# Designing a nanobody against a bacterial helix-turn-helix protein

The target, a bacterial helix-turn-helix domain-containing protein: MEIKDIIKHIHCYMELQNNAERITQEDMAKRIGISKRAYSEYYRGNNKPLGMKVLLRMLNKLTNDEIIKIVRMWQEDETRGRKREKKEKII

The starting nanobody (VHH): QVQLQESGGGLVEAGGSLRLSCLGSGLSSNFRLVGWFRQAPGKEREFVASIFIKSGSTNYADSVKGRFTISRDNAKNTVYLQMSSLKPEDTAVYYCAGDHRDIGWVWGQGTQVTVSS

The two are predicted to dock like this:
């Protein structure tokens, strides 16, 4: 799982909250409190590190259940990767 | 042309059950997320439930938690909303909506659910 995948899922959840209507990247950036250019770079996955404060701002726009789903998606992806690495080892 | 079609609406007594279906060409392959919304007369449209098609991860509005279950059958390109313990306040037009990777949000025409007391 890449950072852009997390950003896109958060964007999707906020559009659900917006009655399944498009939220532009500009409006999204405004709601989160970052520049449009910064949000666009996160969204496209242009190797920009995601700051902890920005992540927390994004999560605070979500419902409790949505926050849990995002975090659990990341955890499950890491666990699957570790199992694949162990499985490739002989013994 | 991508379209979503709801079915399964109708009249049901309070405490009863009903299953709605949302069918869409390419639903299992081209949609990231599909959700159900509802709109009662004179009220704003509200979120009911959603499912991420690939992972199966679900989300519910507080008003329907424990009573409604969203699910998908990817082989049939269909998303379901199983409604149980229905109340008169669940009376609404139910809409299926999905986030299509290429097009954005796609909406169905809606199906009426009426819960009598």

Residues are numbered sequentially along each chain, without an antibody numbering scheme. The structures and binding outcomes are all computed by a model, not measured.

The site centres on the target's helical residues H9, C12, Y13, E15 and L16, followed by a loop containing A20 and E21. Binder residues L33, F37, F47 and S50 gather around target L16, with F52 and W105 on either side. Nearby, the binder forms hydrogen bonds to target E66 and K69 and a salt bridge to target D65.

Each candidate mutates the best design so far and is compared with it. All mutations are in the binder.

## Candidate 1: F52H

F52H gives a poorer predicted binder and is not kept. In CDR2, F52 lies against target H9, C12 and Y13. The model cannot place the variant with confidence, but the smaller, more polar histidine plausibly suits this patch less well.

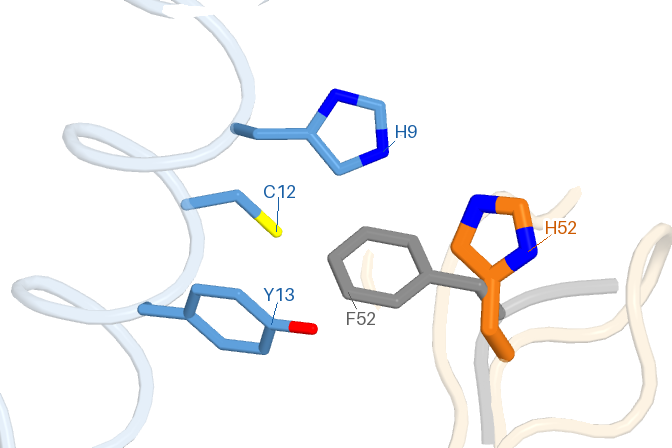
F52H beside target H9, C12 and Y13, with the old side chain gray, the new one orange and target residues blue. In every panel, a dashed line is a polar contact in that particular model; only those that persist from model to model count as bonds in the text.

## Candidate 2: S50T

With S50T, computed binding goes down, so serine stays. This CDR2 residue touches target L16. Threonine's extra methyl group may crowd that spot, though there is no reliable structure to confirm it.

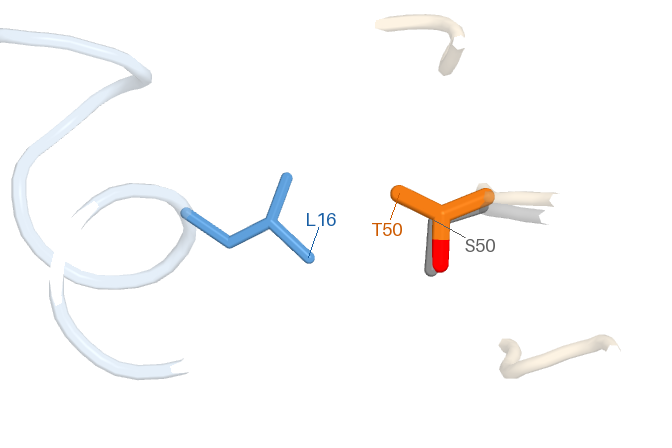
S50T beside target L16.

## Candidate 3: D99E

D99E leaves predicted binding about the same and is not adopted. In CDR3, D99 sits near the similarly charged target E15, and glutamate preserves that pairing. Elsewhere, the hydrogen bond from binder N59 to target E66 disappears at little apparent cost.

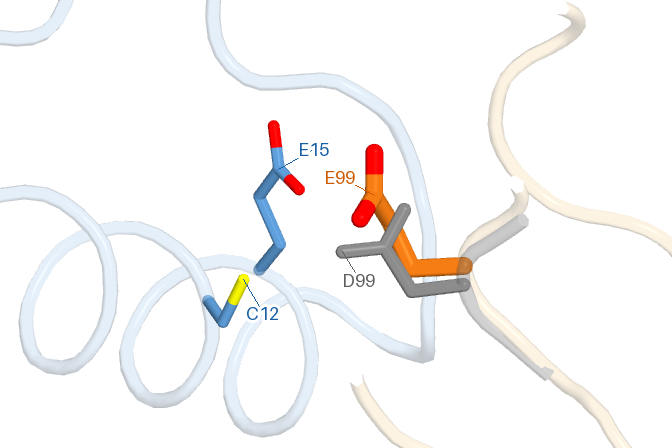
D99E near target C12 and E15.

## Candidate 4: W105H

W105H is far less likely to bind, by the model, and is discarded. W105, in CDR3, hydrogen-bonds to target E15 and covers E15, L16, A20 and E21. The variant's placement is uncertain. Histidine can donate a hydrogen bond, but its single ring probably cannot span that surface.

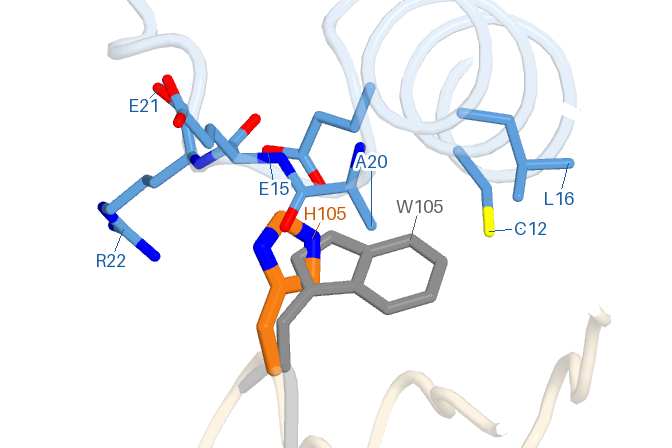
W105H laid onto the earlier design's pose, near target E15, L16, A20 and E21.

## Candidate 5: W105F

W105F is expected to hurt greatly and is also dropped. No dependable complex emerges. Phenylalanine is aromatic but smaller than tryptophan, and it lacks a ring NH to offer target E15.

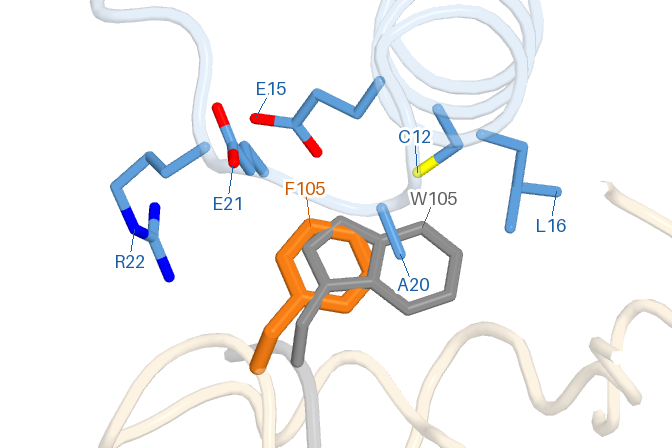
W105F near target E15, L16, A20 and E21.

## Candidate 6: W105V

Computed binding falls sharply with W105V, so tryptophan remains. The model again settles on no clear arrangement. Valine has neither a broad ring nor a side-chain donor, suggesting that hydrophobicity alone is insufficient here.

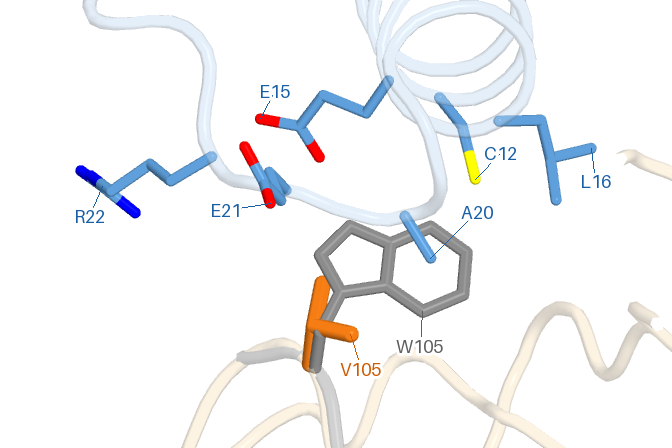
W105V laid onto the earlier design's pose, near target E15, L16, A20 and E21.

## Candidate 7: S57I

S57I makes a better predicted binder and becomes the best design so far. In CDR2, S57 only grazes target Y13 and K69, whereas isoleucine rests against K69 and M73. The gain probably comes from nonpolar contact with methionine and the hydrocarbon stem of lysine.

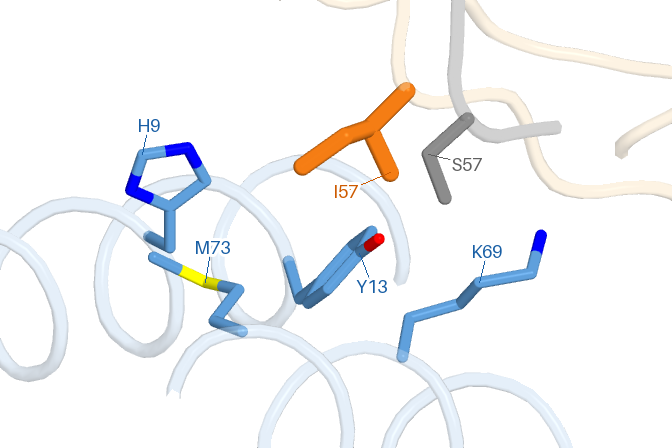
S57I among target H9, Y13, K69 and M73.

## Candidate 8: L33I and W105F

Together, L33I and W105F lower computed binding, and neither is kept. L33, in CDR1, touches target L16, as does W105. The variant cannot be positioned reliably. W105F is unfavorable alone, so this result says little about L33I.

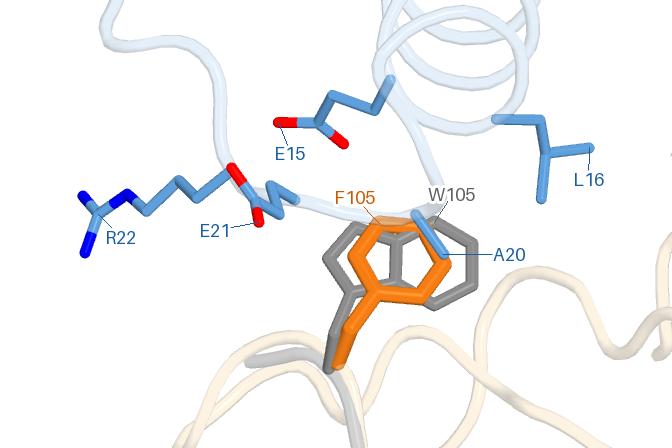
W105F near target E15, L16, A20 and E21.

## Candidate 9: L33I and F52Y

The pair L33I and F52Y is less likely to bind, by the model, and is set aside. I33 keeps target L16 and adds Y13, while binder F47 gains target Q17. Y52 retains target H9 and Y13 and hydrogen-bonds to the H9 backbone, but loses C12. That loss may outweigh the additions, although neither mutation can be singled out.

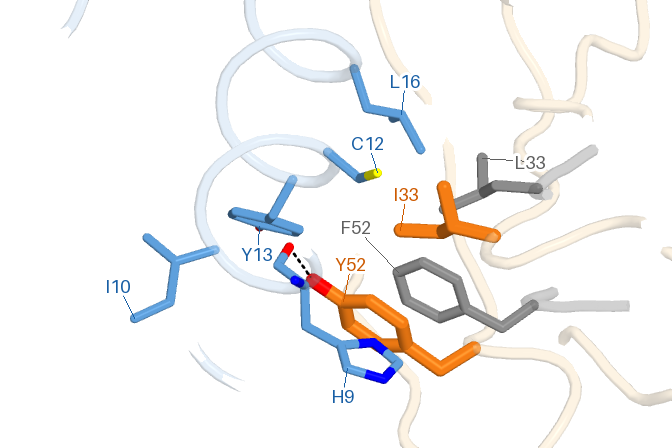
L33I and F52Y beside target H9, C12, Y13 and L16.

## Candidate 10: W105H

Now combined with I57, W105H is again a much poorer predicted binder and is rejected. Its position on the target remains unresolved. The contacts gained in CDR2 apparently cannot compensate for replacing the large CDR3 ring.

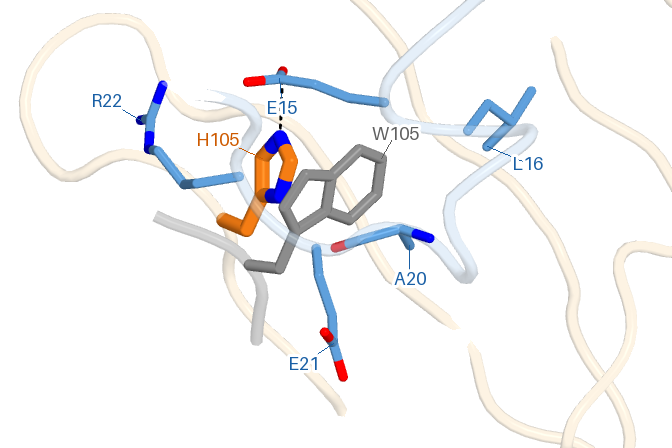
W105H near target E15, L16, A20 and E21.

## Candidate 11: F52I

F52I is expected to hurt, and phenylalanine stays. Isoleucine keeps target H9 but loses C12 and Y13, although binder D99 now touches C12. A flat ring seems to span this patch better than a branched aliphatic chain.

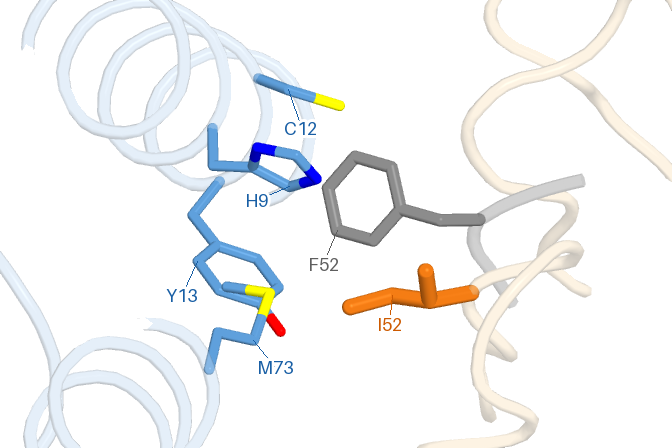
F52I near target H9, C12, Y13 and M73.

## Candidate 12: F31Y and H100N

Computed binding goes up with F31Y and H100N, and both join the best design so far. Neither position 31 in CDR1 nor position 100 in CDR3 touches the target consistently, before or after. The contacts do not explain the gain, and it cannot be assigned to either mutation.

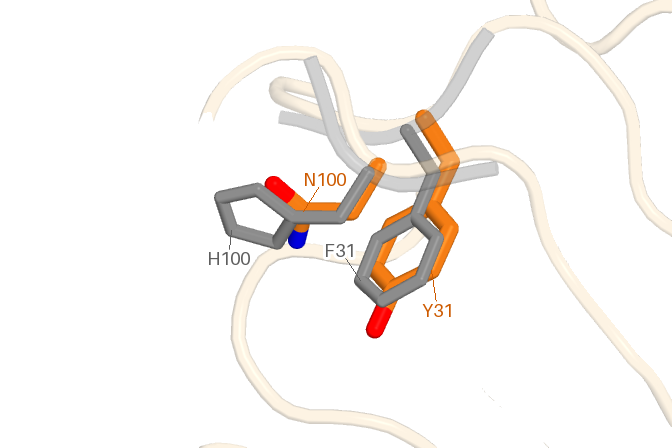
F31Y and H100N, with no target residue close enough to draw.

## Candidate 13: W105F

On this updated background, W105F still makes binding far less likely, by the model, and is dropped. The prediction offers no trustworthy geometry. As before, reduced coverage and the missing donor for target E15 are plausible causes.

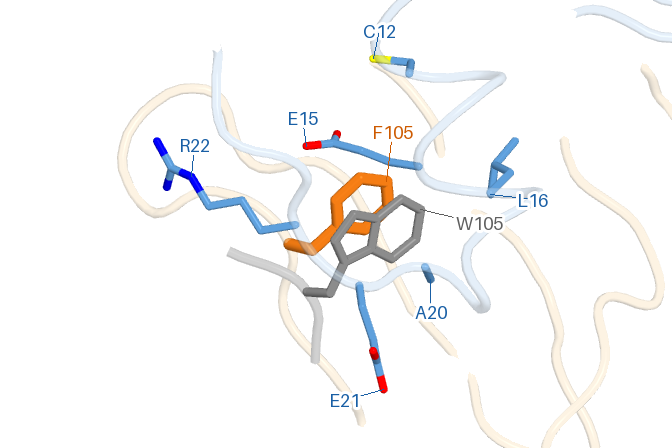
W105F near target E15, L16, A20 and E21.

## Candidate 14: K54M and W105F

K54M with W105F gives a much poorer predicted binder, and both are discarded. K54, in CDR2, forms a salt bridge with target E88 and leans on I90. Neutral methionine cannot form that bridge. However, the variant's structure is uncertain, and W105F alone could account for the decline.

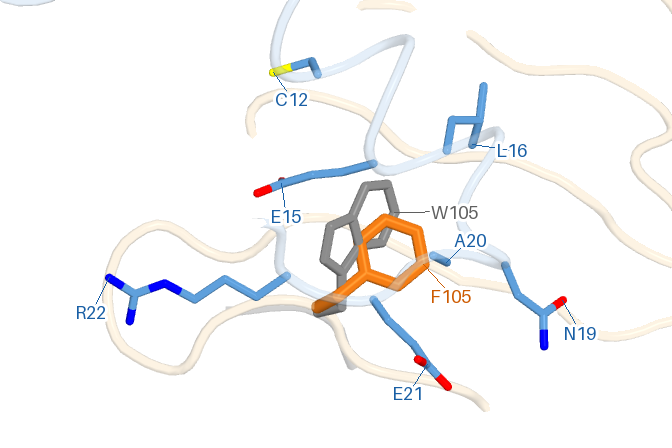
W105F laid onto the earlier design's pose, near target E15, L16, A20 and E21.

## Candidate 15: I57R

I57R sends computed binding steeply down, so isoleucine is retained. I57 nestles against target K69 and M73. Arginine may fit poorly there and bring positive charge too close to K69, though the model finds no convincing placement to check this.

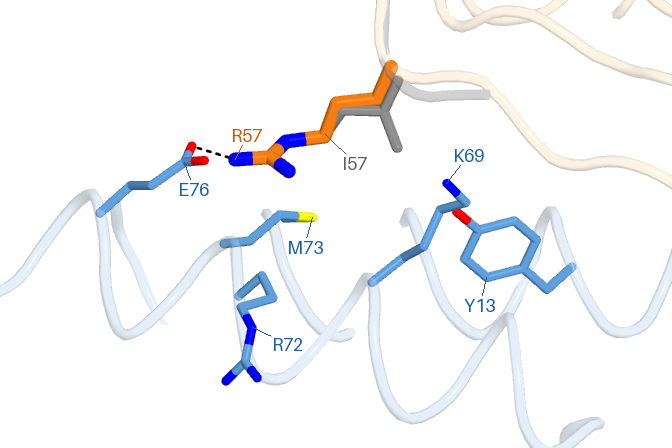
I57R near target K69, R72, M73 and E76.

## Candidate 16: F52Q and W105M

F52Q and W105M together are expected to hurt badly, and neither is carried forward. F52 at this stage touches target H9, C12, Y13 and I91, while W105 covers E15, L16, A20 and E21. Both rings give way to flexible chains, and no well-defined complex results. Their separate effects are unknown.

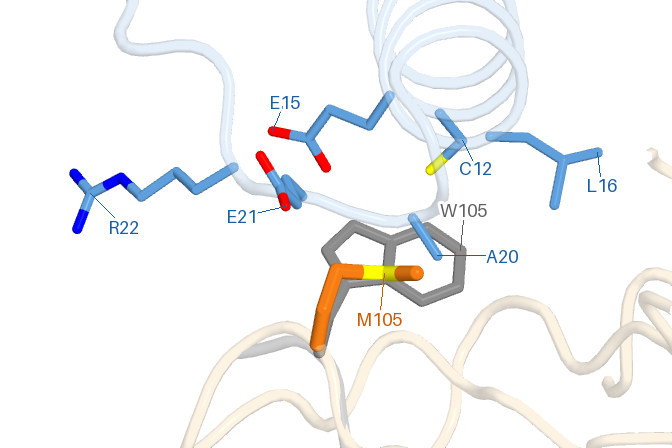
W105M laid onto the earlier design's pose, near target E15, L16, A20 and E21.

## Candidate 17: R32K

With R32K the nanobody is more likely to bind, by the model, and this becomes the best design so far. In CDR1, R32 presses against target C12 and I91. Lysine keeps the positive charge but only brushes C12 and Y43. Lighter contact does not readily explain the improvement.

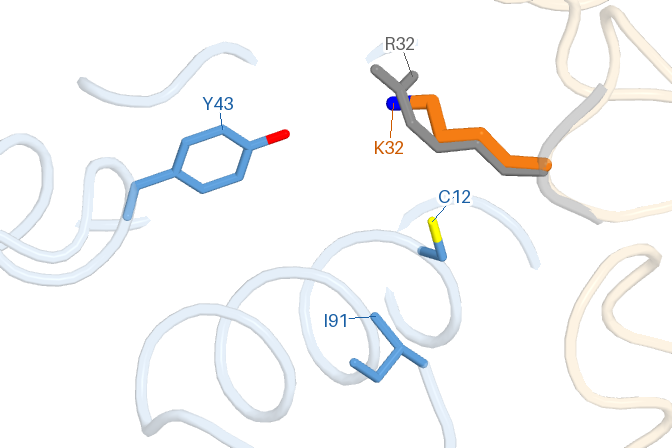
R32K near target C12, Y43 and I91.

## Candidate 18: S55A

S55A yields a far poorer predicted binder, so serine stays. In CDR2, S55 just reaches target I90, and alanine makes no lasting contact. So faint a contact hardly explains the large drop. The hydroxyl might instead support the loop's shape.

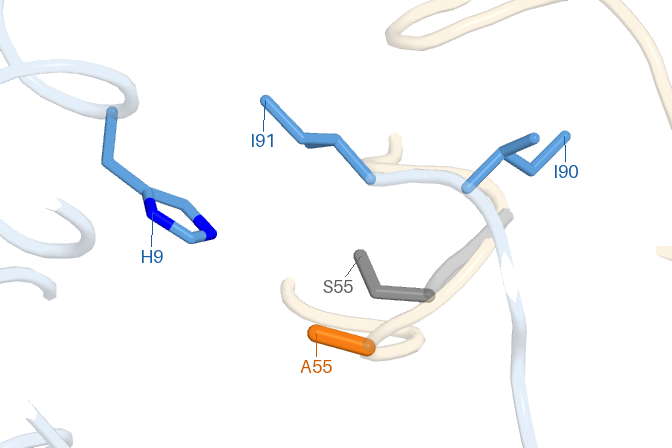
S55A near target H9, I90 and I91.

## The final design

The best design overall is candidate 17: QVQLQESGGGLVEAGGSLRLSCLGSGLSSNYKLVGWFRQAPGKEREFVASIFIKSGITNYADSVKGRFTISRDNAKNTVYLQMSSLKPEDTAVYYCAGDNRDIGWVWGQGTQVTVSS

It carries F31Y, R32K, S57I and H100N. Its predicted binding is far better than that of the starting nanobody, with moderate confidence in the modelled interface.

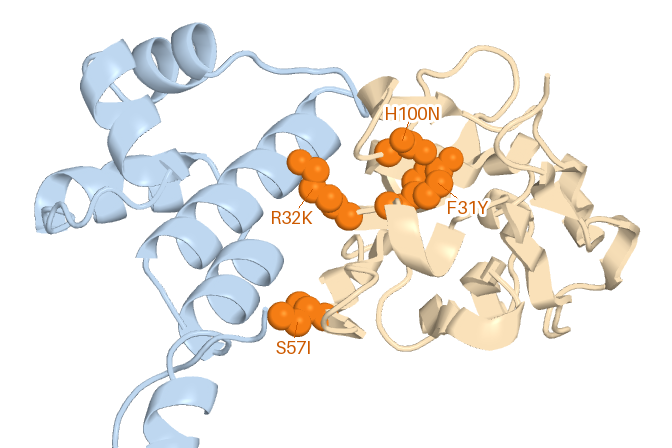
The final complex, with the target pale blue, the binder pale orange and side chains that differ from the start as orange spheres.

## What this target wants from a binder

The predictions favor a mostly nonpolar surface around target L16, supplied by binder L33, F37, F47 and S50, with framework W107 against target A20. Position 50 does better with serine than with the bulkier threonine.

Two binder rings flank this core. Position 105 favors tryptophan, which combines broad coverage with a hydrogen bond to target E15. Position 52 favors phenylalanine against target H9, C12 and Y13. Every candidate replacing either ring is a poorer predicted binder.

At the edge, binder position 57 favors hydrophobic isoleucine over serine or arginine beside target K69 and M73. Polar contacts complete the modelled interface: binder T58 makes a backbone hydrogen bond with target K69, while binder Y60 and K65 engage target D65. Binder D99 still faces a like charge at target E15, and only another acid is tested there.

The model also favors K32, S55 and the pair Y31 and N100 in the binder, for reasons the contacts leave open. Above all, the predictions argue against a smaller side chain at 105, arginine at 57 and alanine at 55.